Designing a minibinder against gluconokinase from Arhodomonas aquaeolei

This site on gluconokinase from Arhodomonas aquaeolei poses a problem of mixed chemistry. Leucines and aromatic rings on short helices and loops lie among charged side chains and exposed backbone, so a binder has to cover greasy surface without stranding the polar groups beside it.

Target sequence: MERGIVENRGTATVAVVFGVSGCGKTEIGQRVARACGWTFIDADDLHTPENIRKMQAGEPLCDSDRWPWLAILRERIEAELAAGRSAVLACSALKQIYRDRLTVDPKRVRFFYLKTPSAVLERRLQGRRGHFFDPGLLYSQLQTLEEPAASAIVIDASVDREAVTAAIRARLTEAG

Starting design, a 70-residue minibinder: PAFSPEEIRSFLRTMRDKLEEVNPEKAKQFDALLNADVDDPAARRRQQAQLAKFLRALYSDEDFRALFRQ

The two are predicted to dock like this:
Amino acid sequence: MERGIVENRGTATVAVVFGVSGCGKTEIGQRVARACGWTFIDADDLHTPENIRKMQAGEPLCDSDRWPWLAILRERIEAELAAGRSAVLACSALKQIYRDRLTVDPKRVRFFYLKTPSAVLERRLQGRRGHFFDPGLLYSQLQTLEEPAASAIVIDASVDREAVTAAIRARLTEAG
Amino acid sequence: PAFSPEEIRSFLRTMRDKLEEVNPEKAKQFDALLNADVDDPAARRRQQAQLAKFLRALYSDEDFRALFRQ
Repeated sequence: MERGIVENRGTATVAVVFGVSGCGKTEIGQRVARACGWTFIDADDLHTPENIRKMQAGEPLCDSDRWPWLAILRERIEAELAAGRSAVLACSALKQIYRDRLTVDPKRVRFFYLKTPSAVLERRLQGRRGHFFDPGLLYSQLQTLEEPAASAIVIDASVDREAVTAAIRARLTEAG
Repeated sequence: PAFSPEEIRSFLRTMRDKLEEVNPEKAKQFDALLNADVDDPAARRRQQAQLAKFLRALYSDEDFRALFRQ
């Protein structure tokens, strides 16, 4: 009997929470990470300096701007998984090819799409308090977002934040 | 695509309505862009670029930004 050498390595998971601006991915991602005791990573914190300058100047990012950023994100996902650390990554990840690039291991990188009906987004934008959105950014994202592959888990983001958080957490604890 | 053209138009109209609260003249400019009748793919791409540029400029508009502050 080999006591003390059985490890639970390789069970680490990265949950990618994605959707358009205003869907709640940062807040929901932070809530899920806190509830699970996992690291929270905001993909927007990992943009290159050039991308940051473009966004601050109001210039849209193209695919060639995104590939270096996605490479940084992929390396970060690899590092968390290699260390046996689970994490939540909040990332717009609007195109399937971006999501494919982040899929270090399809069994350990799980995608959660925060599906937010346009009526809900409009209602949140009509509120005058605490919610400043960049309307040009959101317009670009609404035009860019591709329906996720069947492997992504679709979460109804029209319900309150606590219910959204619970739904994601329940899926993370399901026997796979 | 995840959002239909009708859903995107509804979002744009909501932005126009909020802009009208603080700058009716700019809201008229926005309407002109929204209602342009473009059948040509190249003209449609130019219209979309103009809309994106217009909406991006609203991000720097202090009166528009004030609509979202507490």

Nothing here is measured in a lab: the structures are predictions, and each effect is judged from them by computation.

The binder's N-terminal loop lies along target L145, its first helix runs across target E122, L125 and L142, and its third and fourth helices meet the target from F132 to Y139. Every mutation is in the binder, and each variant is built on and compared with the best design so far, initially the starting design.

Under E21D+L67F, predicted affinity hardly moves. In helix 1, the shorter aspartate gives up the salt bridge from E21 to target R128. In helix 4, L67 only grazes that arginine, and F67 finds no lasting partner. The bridge may be dispensable, or new contacts elsewhere, such as binder Q48 with target Q143, may offset it. Neither mutation is kept.

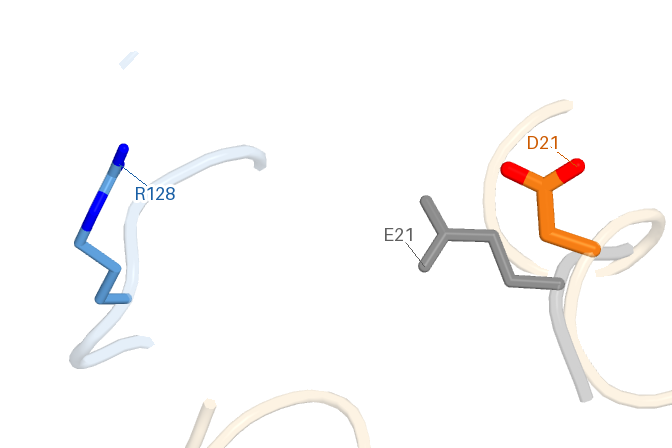
E21D beside target R128, with the old side chain in gray, the new one in orange and target residues in blue. Here and below, any dashes link polar atoms that lie close in one sampled model; the description keeps to bonds found in a majority of the models.

After F11L, the binder is predicted to bind far more loosely. The helix 1 phenylalanine sits among target L125, P135, L138, Y139 and L142, and with leucine the model cannot place the binder reliably. Leucine is hydrophobic too, so the size and flat face of the ring probably matter. F11 stays.

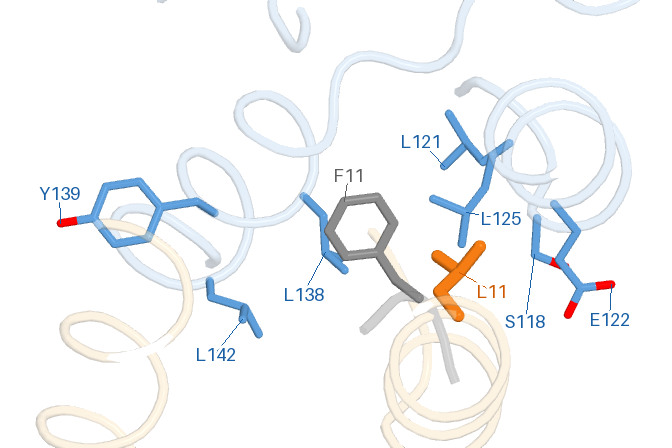
F11L with target E122, L125, L138, Y139 and L142.

F3Y is predicted to bind more tightly than the best design so far. This N-terminal loop ring keeps its packing against target V20, S118, L121, L142 and L145, while the added hydroxyl hydrogen-bonds to the backbone of target T116. Satisfying a polar group at the edge of a greasy pocket plausibly outweighs the losses elsewhere, which include the E21 salt bridge. F3Y is carried forward.

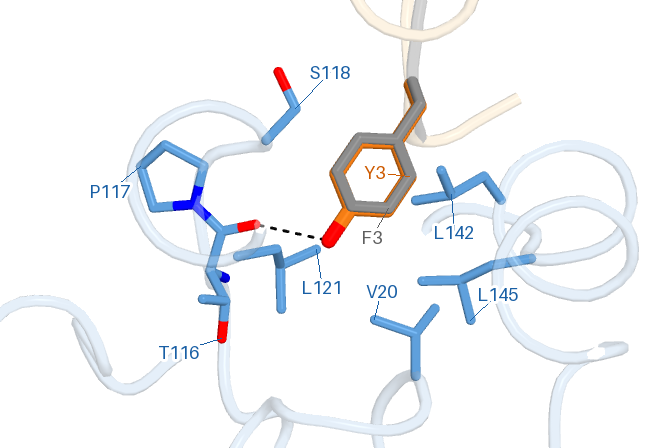
F3Y with target V20, T116, L121, L142 and L145.

Set against A2M+R56L, the best design so far is expected to be much the better binder. A2, in the N-terminal loop, makes a backbone-to-backbone hydrogen bond with target L145 and rests against it and target E147. R56, in helix 3, only brushes target G58 and G136. The variant yields no dependable model of the complex. Methionine may crowd the backbone pairing, but the two mutations cannot be separated, and both are dropped.

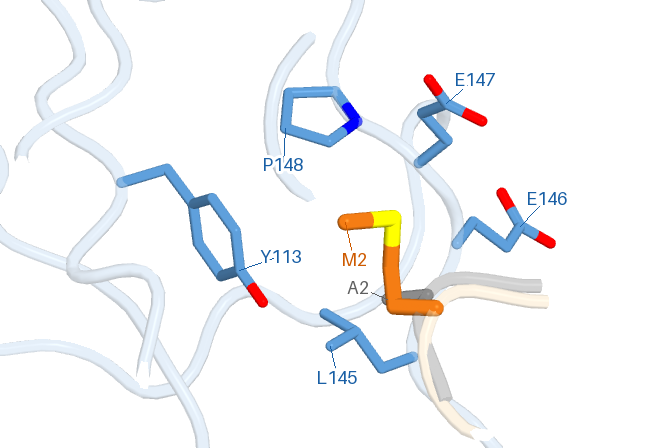
A2M with target Y113, L145 and E147.

In the L55F variant, the modelled interaction is weakened. The helix 3 leucine lies against target P135 and Y139, whereas phenylalanine keeps Y139 but trades P135 for G136. The larger, stiffer ring apparently fits less well over the proline. L55 stays.

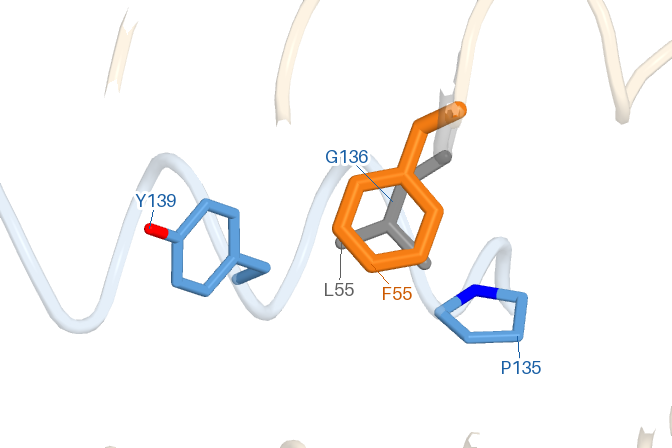
L55F with target P135, G136 and Y139.

Under I8N, predicted affinity falls. The helix 1 isoleucine covers target Y139, L142 and Q143, and asparagine retains only a hydrogen bond to Q143. That bond, which competes with water, probably cannot repay the lost hydrophobic cover. I8 stays.

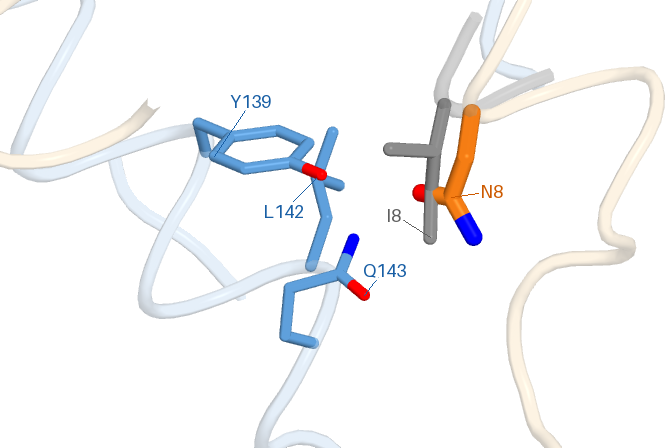
I8N with target Y139, L142 and Q143.

After L51E, the binder is predicted to bind more tightly. The helix 3 leucine simply leans on target Y139, while glutamate keeps that contact and adds a hydrogen bond to the tyrosine. Its methylenes can lie against the ring as its carboxylate accepts from the hydroxyl, which may be why a polar residue serves here and not at position 8. L51E is carried forward.

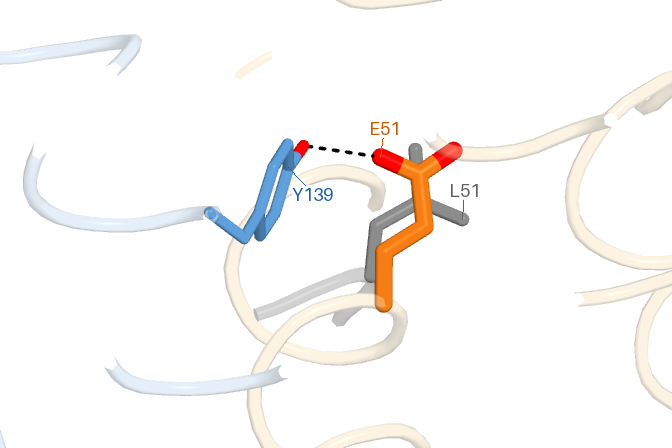
L51E with target Y139.

Y59S is computed to be about level with the best design so far. In helix 3, tyrosine packing against target F132 and D134 gives way to a serine hydrogen bond with D134. A small hydroxyl suits an aspartate, and the exchange seems roughly even, although binder Y3 and F11 each lose a contact. The variant is not kept.

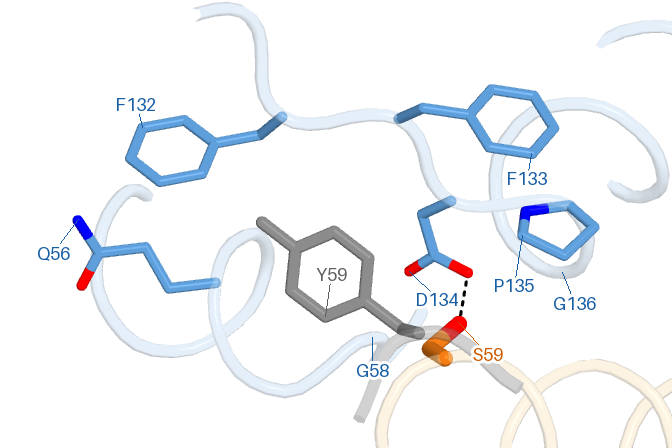
Y59S with target F132, F133 and D134.

With S10H, the best design so far is expected to be matched. Serine and histidine both hydrogen-bond from helix 1 to target E122, which suggests that this position has room for donors of different sizes. S10 stays.

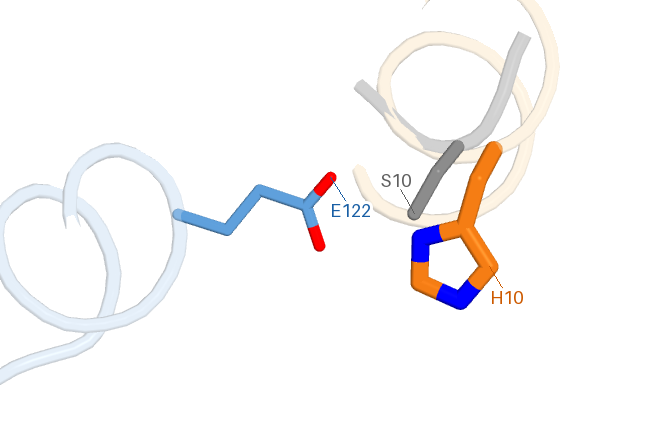
S10H with target E122.

In the Y3N+S10R variant, the predicted interaction is greatly weakened, and no reliable binding arrangement emerges. Asparagine removes the ring that fills the pocket around target L121, L142 and L145, while arginine replaces the serine that bonds to target E122. Losing the ring is the more natural suspect, since arginine could in principle pair with a glutamate, but neither mutation is tested alone. Both are dropped.

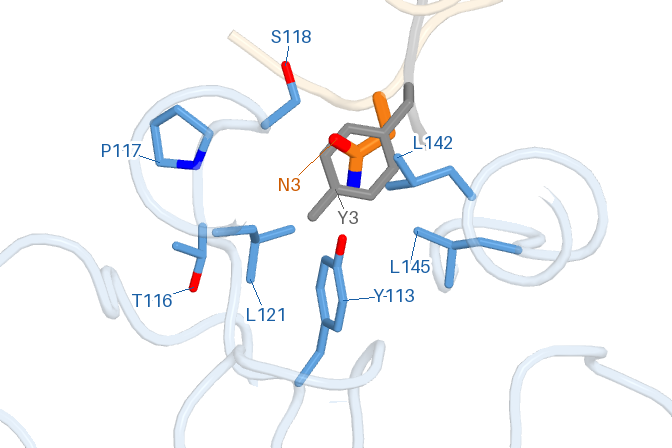
Y3N with target T116, L121, L142 and L145.

Under Y59S+R65Q, predicted affinity rises. S59 again exchanges tyrosine packing for a hydrogen bond to target D134. In helix 4, Q65 keeps the arginine's contact with target F132 and adds a hydrogen bond to the backbone of target F133, a job well suited to an amide. Binder F64 also settles against F133. Since Y59S alone is neutral, R65Q appears to make the difference, though it may depend on the serine. Both are carried forward.

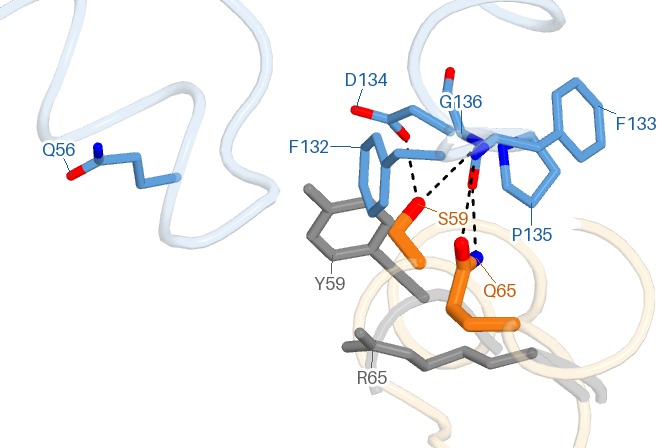
Y59S+R65Q with target F132, F133, D134 and P135.

After A2L+A52R, the binder is expected to bind far more loosely. L2 reaches target Y113 and P148 and bonds through its backbone to target K115, but the backbone pairing with target L145 is gone. In helix 3, R52 keeps the alanine's contact with target Y139 and adds target S140 and Q143. Binder S10 meanwhile loses its bond to target E122. The bulkier side chains may push the binder out of register, though the blame cannot be divided. Both alanines stay.

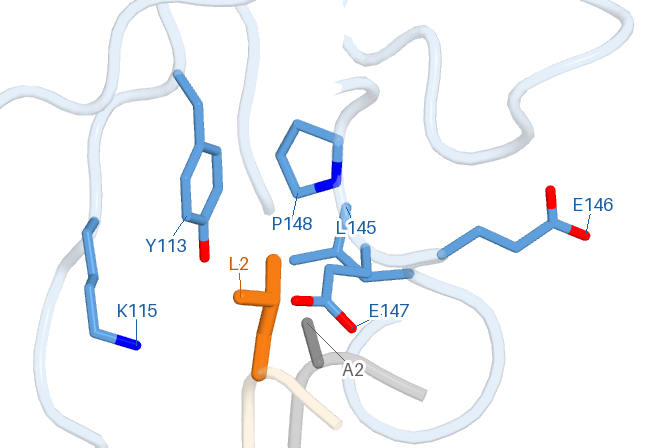
A2L with target Y113, K115, L145, E147 and P148.

E7N+F11L is predicted to bind far more weakly than the best design so far. In helix 1, N7 adds a hydrogen bond to target S118, which E7 merely touches. L11 shifts toward target L121, E122 and L125, leaving the ring's partners F133, P135, L138, Y139 and L142. Binder A2 also loses its bond to target L145. The emptied pocket fits the earlier F11L result, but E7N may contribute. Neither is kept.

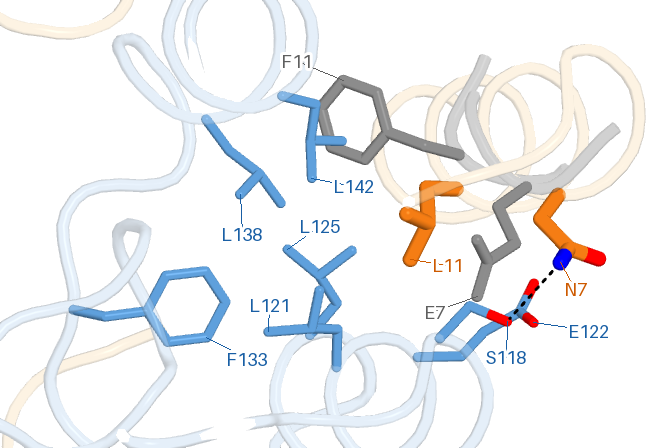
E7N+F11L with target S118, L121, L125, F133, L138 and L142.

Against E7N alone, the best design so far is expected to remain much the better binder. N7 now scarcely reaches target S118, a local change too small to explain the result. Nearby, binder A2 loses target L145 and binder Y3 loses target V20, so the glutamate may help to position the N-terminal loop. E7 stays.

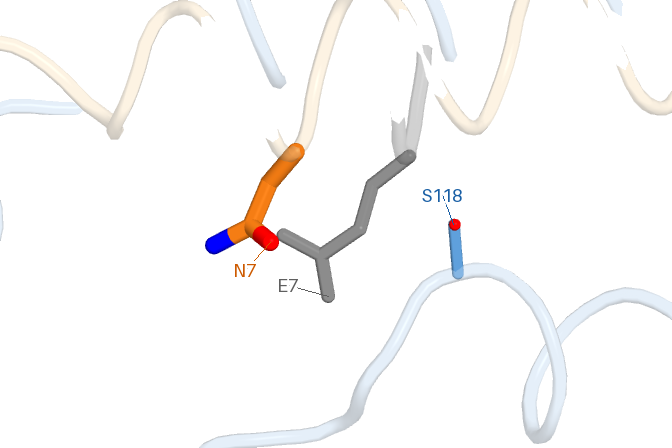
E7N with target S118.

In the Q47K+F68Y variant, the modelled interaction is about preserved. Position 47, in helix 3, has no steady target contact with either side chain. In helix 4, F68 lies against target L125 and F133 and pairs with the backbone of target G130 and H131. Y68 keeps F133, but otherwise moves to target E122 and Q126, hydrogen-bonding to E122 and to the backbone of target G127. These arrangements seem comparable, and the variant is not kept.

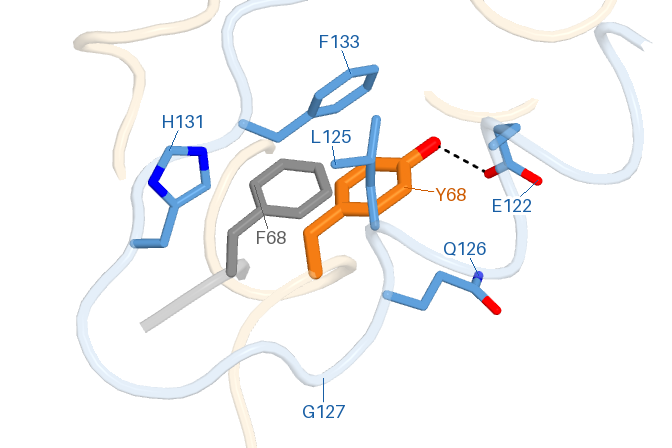
F68Y with target E122, L125, Q126, G127 and F133.

Under E7N+S10E, predicted affinity drops sharply. N7 again only grazes target S118, and binder A2 comes away from target L145 and E147. E10 loses the serine's hydrogen bond to target E122, as expected when like charges meet. Because E7N alone causes a large predicted loss, the cost of S10E is unknown. Both are dropped.

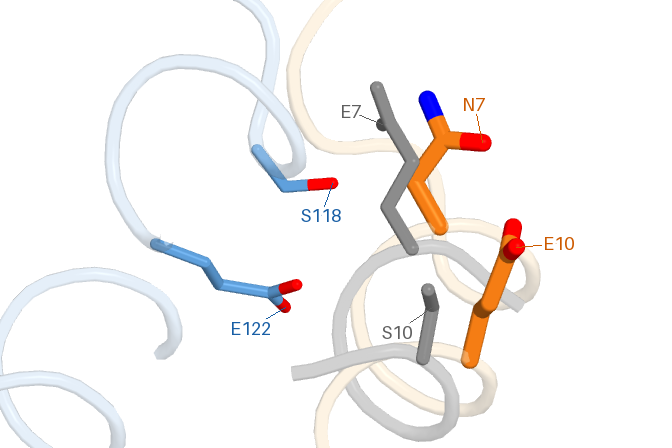
E7N+S10E with target S118 and E122.

The best design overall carries F3Y+L51E+Y59S+R65Q. It is predicted to bind far better than the starting design, and its interface is modelled with confidence.

Final sequence: PAYSPEEIRSFLRTMRDKLEEVNPEKAKQFDALLNADVDDPAARRRQQAQEAKFLRALSSDEDFQALFRQ

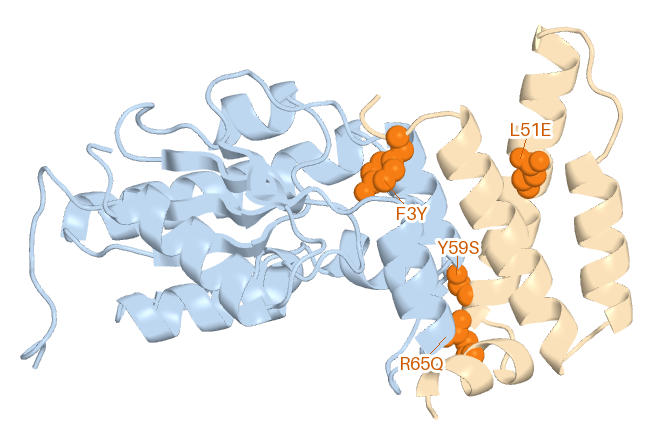
The final complex, with the target in pale blue, the binder in pale orange and side chains that differ from the start as orange spheres.

For this target, the predictions favor a hydrophobic core with hydrogen bonds around its rim. The core takes phenylalanine at binder position 11, among target L125, F133, L138 and L142, with isoleucine at 8 and leucine at 55 against target Y139. Binder F64 and F68 cover target F133. The favored polar groups add a bond while keeping their packing: tyrosine at 3 for the target T116 backbone, glutamate at 51 for target Y139, and glutamine at 65 for the target F133 backbone, alongside serine at 59 for target D134. Position 10 accepts serine or histidine opposite target E122.

The predictions argue against leucine at 11, phenylalanine at 55 and asparagine at 7 or 8. They also favor keeping glutamate at 7 and the backbone pairing between binder A2 and target L145. Bulk at 2 or 52 and loss of the ring at 3 are best treated as risks, although that evidence comes only from paired mutations.